# Designing a minibinder for a Gemmiger formicilis tail fiber assembly protein

Target sequence: MLKCECNEKHARLECEPLPNGLTLVRVYEDEQEVTREAVSNMDTPWHGYSYTTYETVTQVPDGRVDVDAWAALVKQADHDAAAAAVRAERDKLIAATDWTVLGDAKTVKADWKAYRQALRDVPEQASFPYAVEWPTPPVEE

Starting minibinder: QEYYEILLKISEKDKEKAKEIVKEILSFLEETGKISKNRYKIIEELLEEGKIKEAVEYLVNIDRRYMMYLVKEDIAEIILKYQ

Modelled complex:
Amino acid sequence: MLKCECNEKHARLECEPLPNGLTLVRVYEDEQEVTREAVSNMDTPWHGYSYTTYETVTQVPDGRVDVDAWAALVKQADHDAAAAAVRAERDKLIAATDWTVLGDAKTVKADWKAYRQALRDVPEQASFPYAVEWPTPPVEE
Amino acid sequence: QEYYEILLKISEKDKEKAKEIVKEILSFLEETGKISKNRYKIIEELLEEGKIKEAVEYLVNIDRRYMMYLVKEDIAEIILKYQ
């Protein structure tokens, strides 16, 4: 899921053919008109549109596409991909702290236990799998 | 828009310099959350295949239709840093 501001309007479902014979399918939702004042040396305010976007790379069958059905499929695929990426990053961060539970470690590990538990709880955040808040690791010494 | 024409010309004359510029633009867009992971991978694959002009053209199409106006200034600064 990506929030964007675009120069022009988009259809709810857009398909972009890729060189490998697959298709990038994108859903545009929550259209709003946006005006932004010039921030740099631009002469005039910018006018455009904002969207919440979802996308996946897949094969699209020939012929007519049921927009509502495909929008639901794309949003689910976007969600599942984001969830998998967050879980992979969480597992990586947990693994980076395995030294805290191995061997003869005699240092105080309460901070590290709390950090590891906060990592395990990332998928329980209301925003998961989007806009996830990552816990901060404890400072060593 | 004018800055992309500069980048396209660079891609025709010096593929390695153009590749470096595109990678820096991608890093900026990723860090600011302005490019999707799928589009990032598409550009990255084109660069790895040596298709630098195609990568630039794809990036221009994204910026024209999709990107927020304010990031255009930051992209221009990246391109102009190389001349």

All structures and shifts in binding described here come from computation, not measurement.

## L to H at position 70

Does the binder's fifth helix accept histidine here? The prediction is essentially unchanged. L70 rests against the target's V39, while the more polar histidine only grazes V39 and E37, so this hydrophobic contact seems to matter little. The starting design remains the current lead.

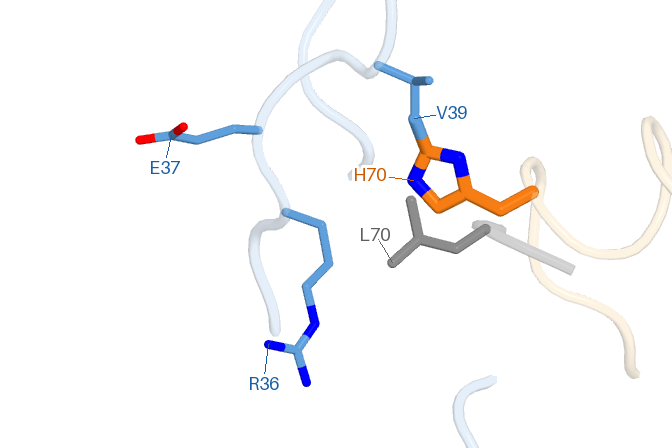
L to H at position 70 near target R36, E37 and V39, with the old side chain gray, the new orange and the target blue. Here and below, any dashes link polar atoms that lie close in one sampled model; a bond that most other predictions lack is treated as absent in the text.

## S to A at position 36

What happens when this loop serine loses its hydroxyl? The variant is predicted to bind far worse. S36 hydrogen-bonds to the target's E55, which alanine cannot do with its methyl group. Distant backbone hydrogen bonds to target E5, N7 and H10 also disappear, suggesting that the serine helps seat the whole binder.

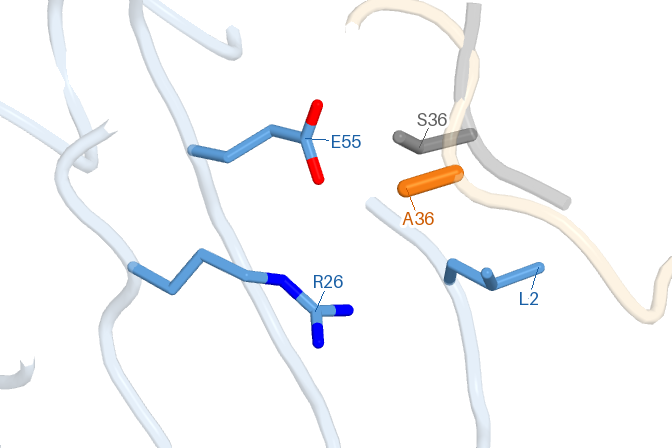
S to A at position 36, with target L2, R26 and E55.

## R to K at position 65

Can lysine replace arginine in the fourth helix? The two come out about level in the prediction. R65 forms salt bridges with the target's E8 and E14 and a backbone hydrogen bond with H10. Lysine keeps the charge but loses these interactions, so they appear dispensable here.

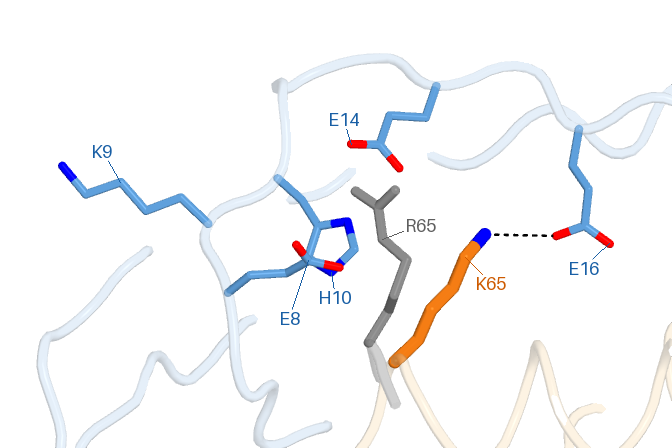
R to K at position 65, with target E8, H10 and E14.

## M to Q at position 67

How does glutamine fare in the loop after that helix? Predicted binding holds steady. M67 only brushes the target, whereas Q67 settles against target C4 and E5 and bonds to the E5 backbone. The binder's M68 loses its own bond to E5, and other contacts fade, so gains and losses may cancel.

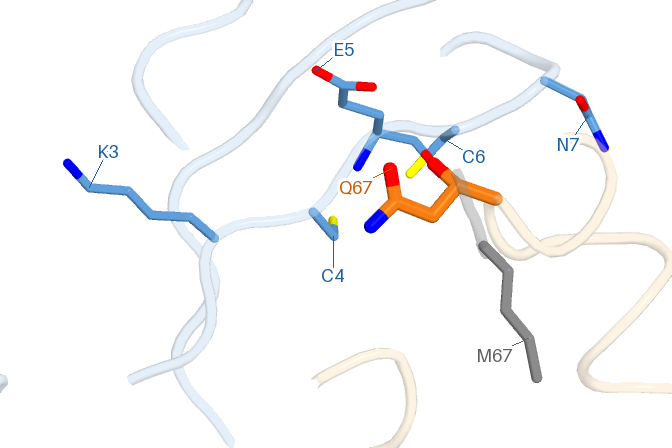
M to Q at position 67, with target C4, E5 and N7.

## Y to F at position 66

Does this fourth-helix tyrosine need its hydroxyl? Removing it makes little predicted difference. Y66 lies against the target's L2, C4 and Y28, while phenylalanine meets C6 instead. Neither ring placement seems preferred.

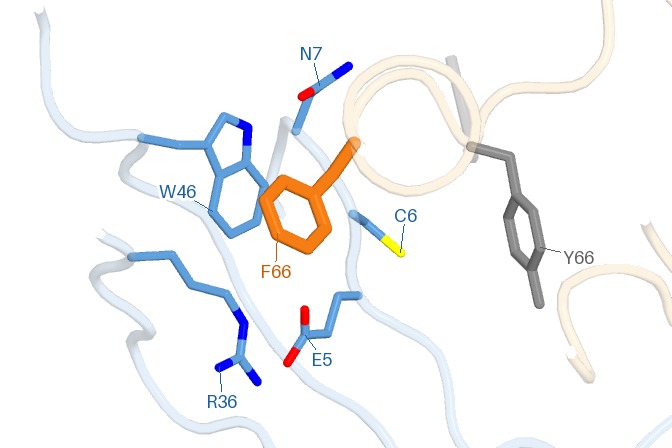
Y to F at position 66 near target E5, C6 and N7, with the old binder laid onto the new pose.

## S to N at position 36, K to N at 37, L to A at 70, E to Q at 73

What comes of changing the 36 loop and the third and fifth helices together? The variant falls far behind in the prediction, and its placement on the target is uncertain. Losing the binder's S36, which bonds to target E55, is a plausible cause given the alanine result, but no change is isolated.

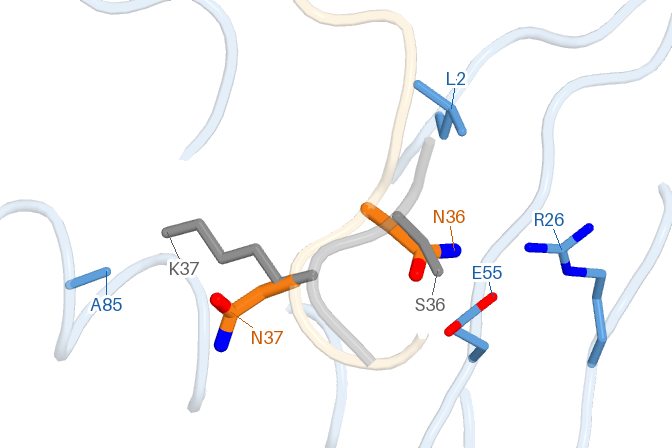
S to N at position 36 and K to N at 37, with target L2, R26, E55 and A85.

## G to A at position 33, R to M at 39, Y to R at 58, E to Y at 73

And this combination, spread along the binder? It is predicted to bind much worse, with no reliable binding arrangement. In the current lead, R39 in the third helix forms a salt bridge with the target's E16, and Y58 in the fourth hydrogen-bonds to it. Replacing both partners may be costly, though the other changes could contribute.

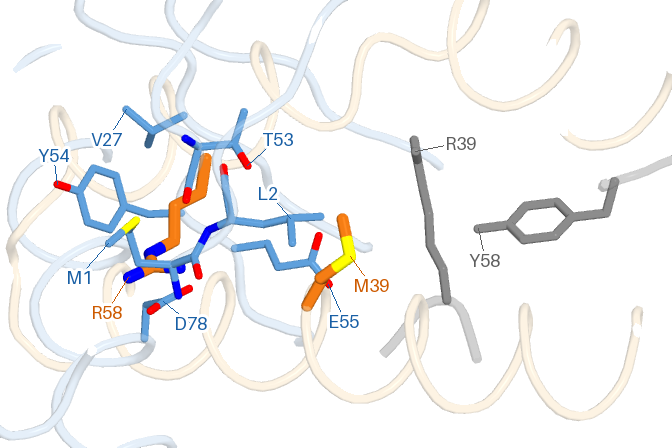
R to M at position 39 and Y to R at 58, laid onto the earlier design's pose, with target residues including L2, V27 and E55.

## I to D at position 35, R to F at 64, R to M at 65, M to L at 67

What if a loop gains an acid while the 64–67 stretch turns hydrophobic? This variant comes out behind in the prediction. The binder shifts, F64 lacks the backbone bond R64 made to target N7, and M65 cannot replace the salt bridges to target E8 and E14. D35 and L67 stay marginal, and the blame cannot be divided.

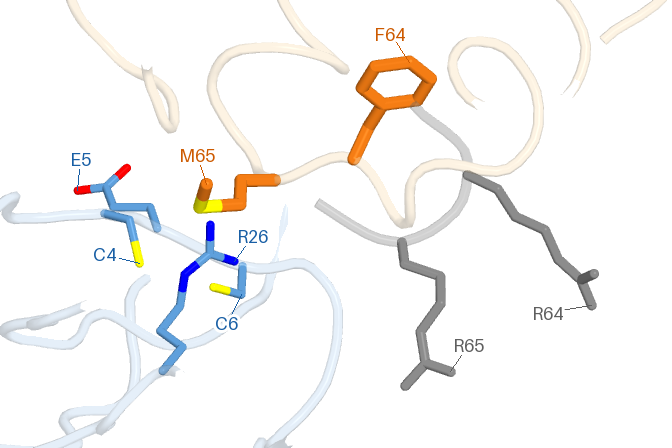
R to M at position 65 and R to F at 64 near target C4, E5, C6 and R26, with the old binder laid onto the new pose.

## I to E at position 35

How does an acid in this loop do alone? Predicted binding gets worse. Both side chains merely skim the target's L2, so direct contacts do not explain it. Elsewhere, the binder's R39 slips off target R26 and R64 loses its bond to target N7. Perhaps isoleucine supports the loop carrying S36.

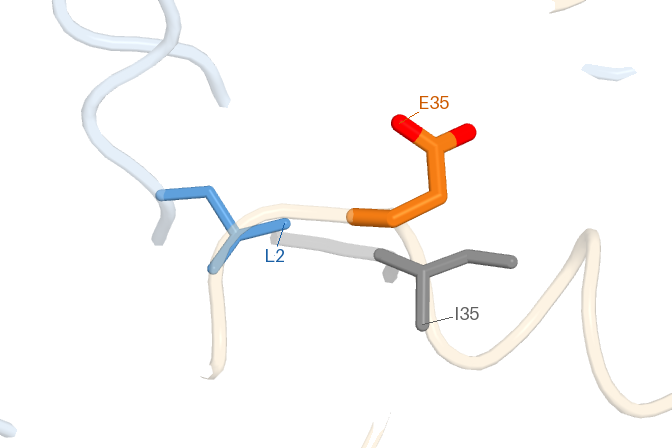
I to E at position 35, with target L2.

## K to R at position 15, T to I at 32, N to L at 38, M to I at 68

What follows from changing the second and third helices along with loop position 68? The prediction puts the variant far behind. Binder positions 15 and 32 make no lasting target contact. L38 fills the site by target L24, E55 and V57 but cannot hydrogen-bond to E55 as asparagine does, and I68 loses contact with target E5. Either loss could matter.

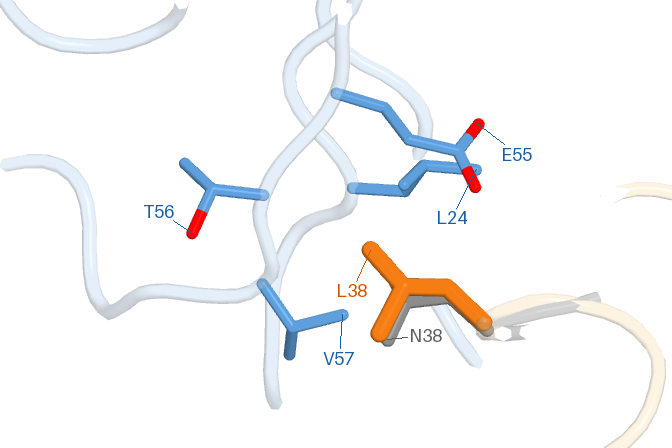
N to L at position 38, with target L24, E55, T56 and V57.

## Y to D at position 66

Can a small acid replace the fourth helix's aromatic ring? The variant comes out ahead in the prediction and becomes the current lead. Giving up tyrosine's contacts with target L2, C4 and Y28, D66 sits against C6, hydrogen-bonds to H10 and forms a salt bridge with R26. The binder's R65 also gains a backbone bond to target N7. A short hydrogen-bond acceptor seems to suit this site better than either ring.

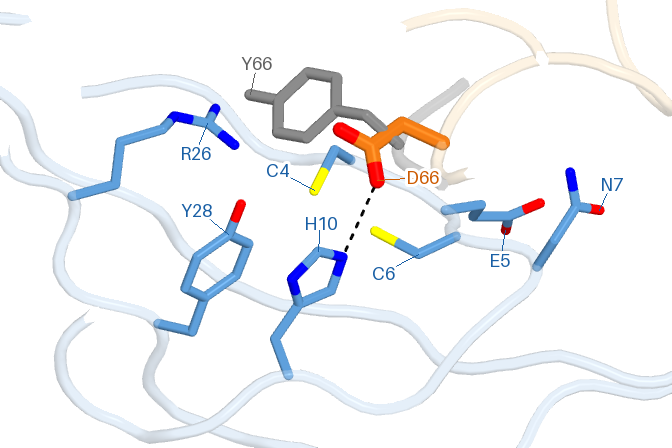
Y to D at position 66, with target C6, H10, R26 and Y28.

## Y to R at position 58, R to T at 64, R to Q at 65, D to L at 66

How does this remodelled fourth helix compare? It is predicted to bind worse than the current lead. R58 makes a salt bridge with the target's E16, but T64 and Q65 lose hold of the target's N7–H10 loop. The binder shifts, and L66 lands against target E5 and W46. The new contacts apparently fail to repay the lost polar network.

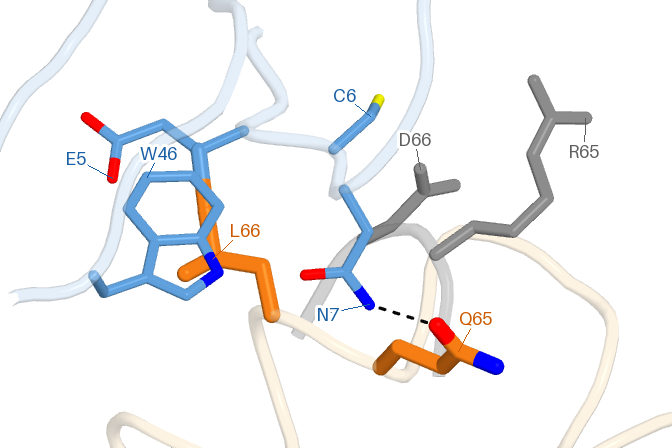
D to L at position 66 and R to Q at 65 near target E5, C6, N7 and W46, with the old binder laid onto the new pose.

## E to Q at position 73

Does this fifth-helix charge matter? Neutralizing it leaves the prediction about the same. E73 hardly reaches target V39, and Q73 hardly reaches D43. The binder's D66 loses its salt bridge to target R26, hinting that this pairing is optional.

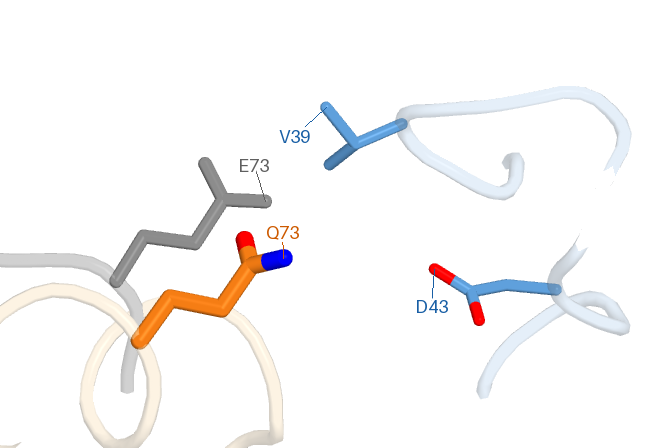
E to Q at position 73, with target V39 and D43.

## I to A at position 42, M to S at 68, L to P at 70, K to I at 72

What about trimming the third helix while altering the fifth and the loop before it? This variant is predicted to bind better, and all its changes carry into the current lead. S68 meets the target's W46, where M68 had no stable contact by this stage. A42 gives up close contact with target L18, while P70 and I72 remain peripheral. The binder's Y58 now reaches target P19, and M67 bonds through backbone to target N7. The binder may sit more snugly, but no single change can take the credit.

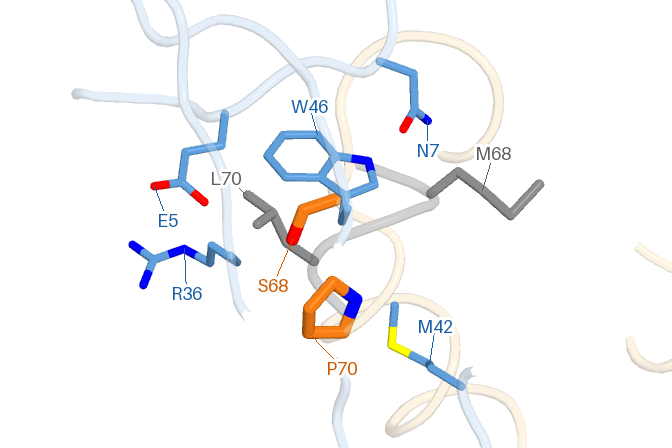
M to S at position 68 and L to P at 70 near target R36, M42 and W46, with the old binder laid onto the new pose.

## S to D at position 36, R to Q at 39, R to K at 65, E to F at 73

How do these changes across the binding face play out? The variant drops far behind in the prediction and has no dependable placement. D36 would put an acid beside the target's acidic E55, and Q39 cannot form a salt bridge with target E16. These are likelier causes than K65, tolerated earlier, though F73 may also contribute.

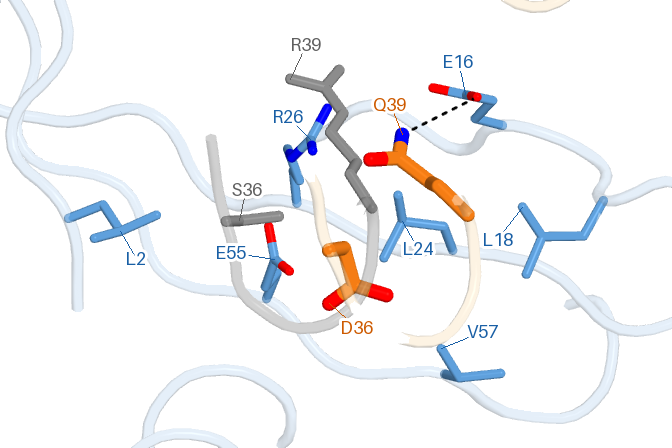
R to Q at position 39 and S to D at 36, with target E16, L24, R26 and E55.

## N to L at position 38, D to Y at 66, S to M at 68, P to I at 70

What if these interface positions all become more hydrophobic? Predicted binding is far worse. L38 again lacks the hydrogen bonding to target E55. Y66 leans on target H10 but loses aspartate's bonds to H10 and Y28. M68 still reaches target W46 and I70 stays peripheral, so the polar losses look more important.

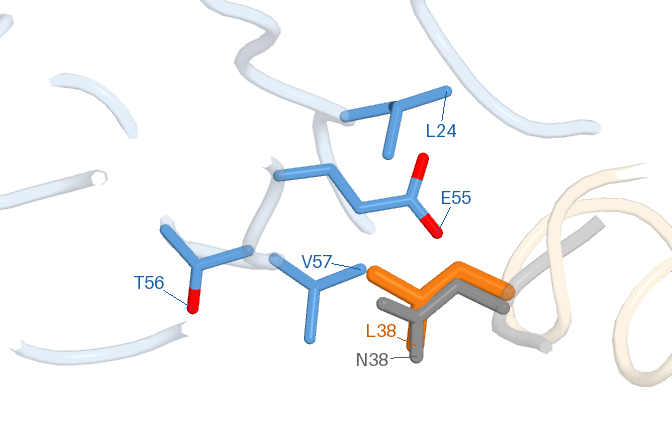
N to L at position 38, with target L24, E55, T56 and V57.

## D to Y at position 66

What does restoring tyrosine do by itself? It comes out behind in the prediction. The ring only grazes target E5, C6 and Y28, aspartate's hydrogen bonds vanish, and the binder's R64 and R65 lose their backbone bonds to target N7. The drop is smaller than the previous variant's, suggesting that the other changes there added harm.

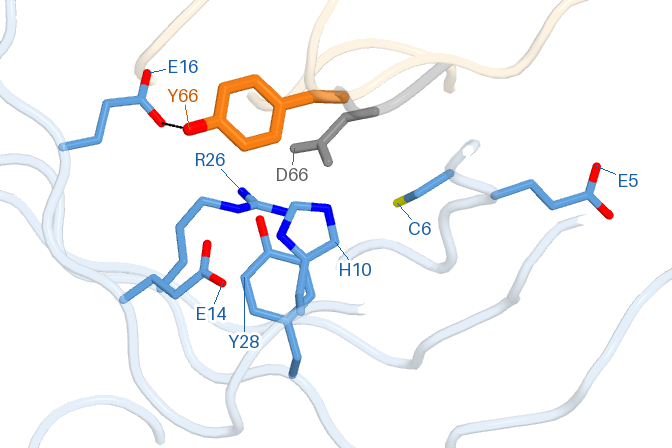
D to Y at position 66, with target C6, H10 and Y28.

## R to H at position 64

Will histidine serve at this fourth-helix position? The prediction shows a near tie, so the current lead stays. Both residues make a backbone hydrogen bond with the target's N7, which probably explains the tolerance. The binder's D66 regains its salt bridge to target R26 without clear benefit.

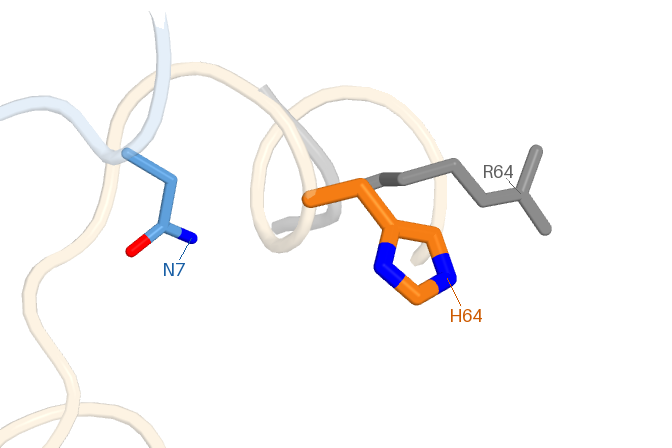
R to H at position 64, with target N7.

## What this target wants from a binder

The best design carries A42, D66, S68, P70 and I72. It is predicted to bind far better than the start, with a confidently modelled interface.

Final sequence: QEYYEILLKISEKDKEKAKEIVKEILSFLEETGKISKNRYKAIEELLEEGKIKEAVEYLVNIDRRDMSYPVIEDIAEIILKYQ

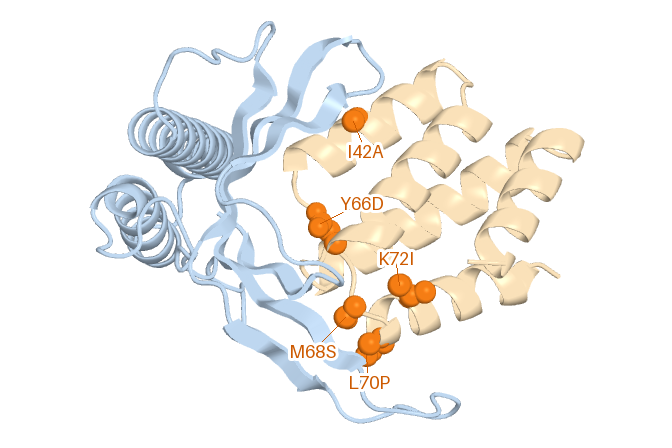
The final complex, with the target pale blue, the binder pale orange and side chains that differ from the start as orange spheres.

The predictions favor polar anchors on the target's strands. The binder's S36 and N38 hydrogen-bond to target E55, while R39 and Y58 engage target E16. The small hydroxyl at 36 has the firmest support, since the others were only changed in groups.

At binder position 66, they favor a short acid that accepts hydrogen bonds from target H10 and Y28. Binder residues 64, 65 and 67 hold target N7 through backbone bonds, and S68 and Y69 cover target W46. Binder positions 64, 65, 67, 70 and 73 each tolerated a single change.

The predictions argue against acids at binder position 35, removing the hydroxyl at 36, and trading the polar groups at 38 or 66 for hydrophobic bulk.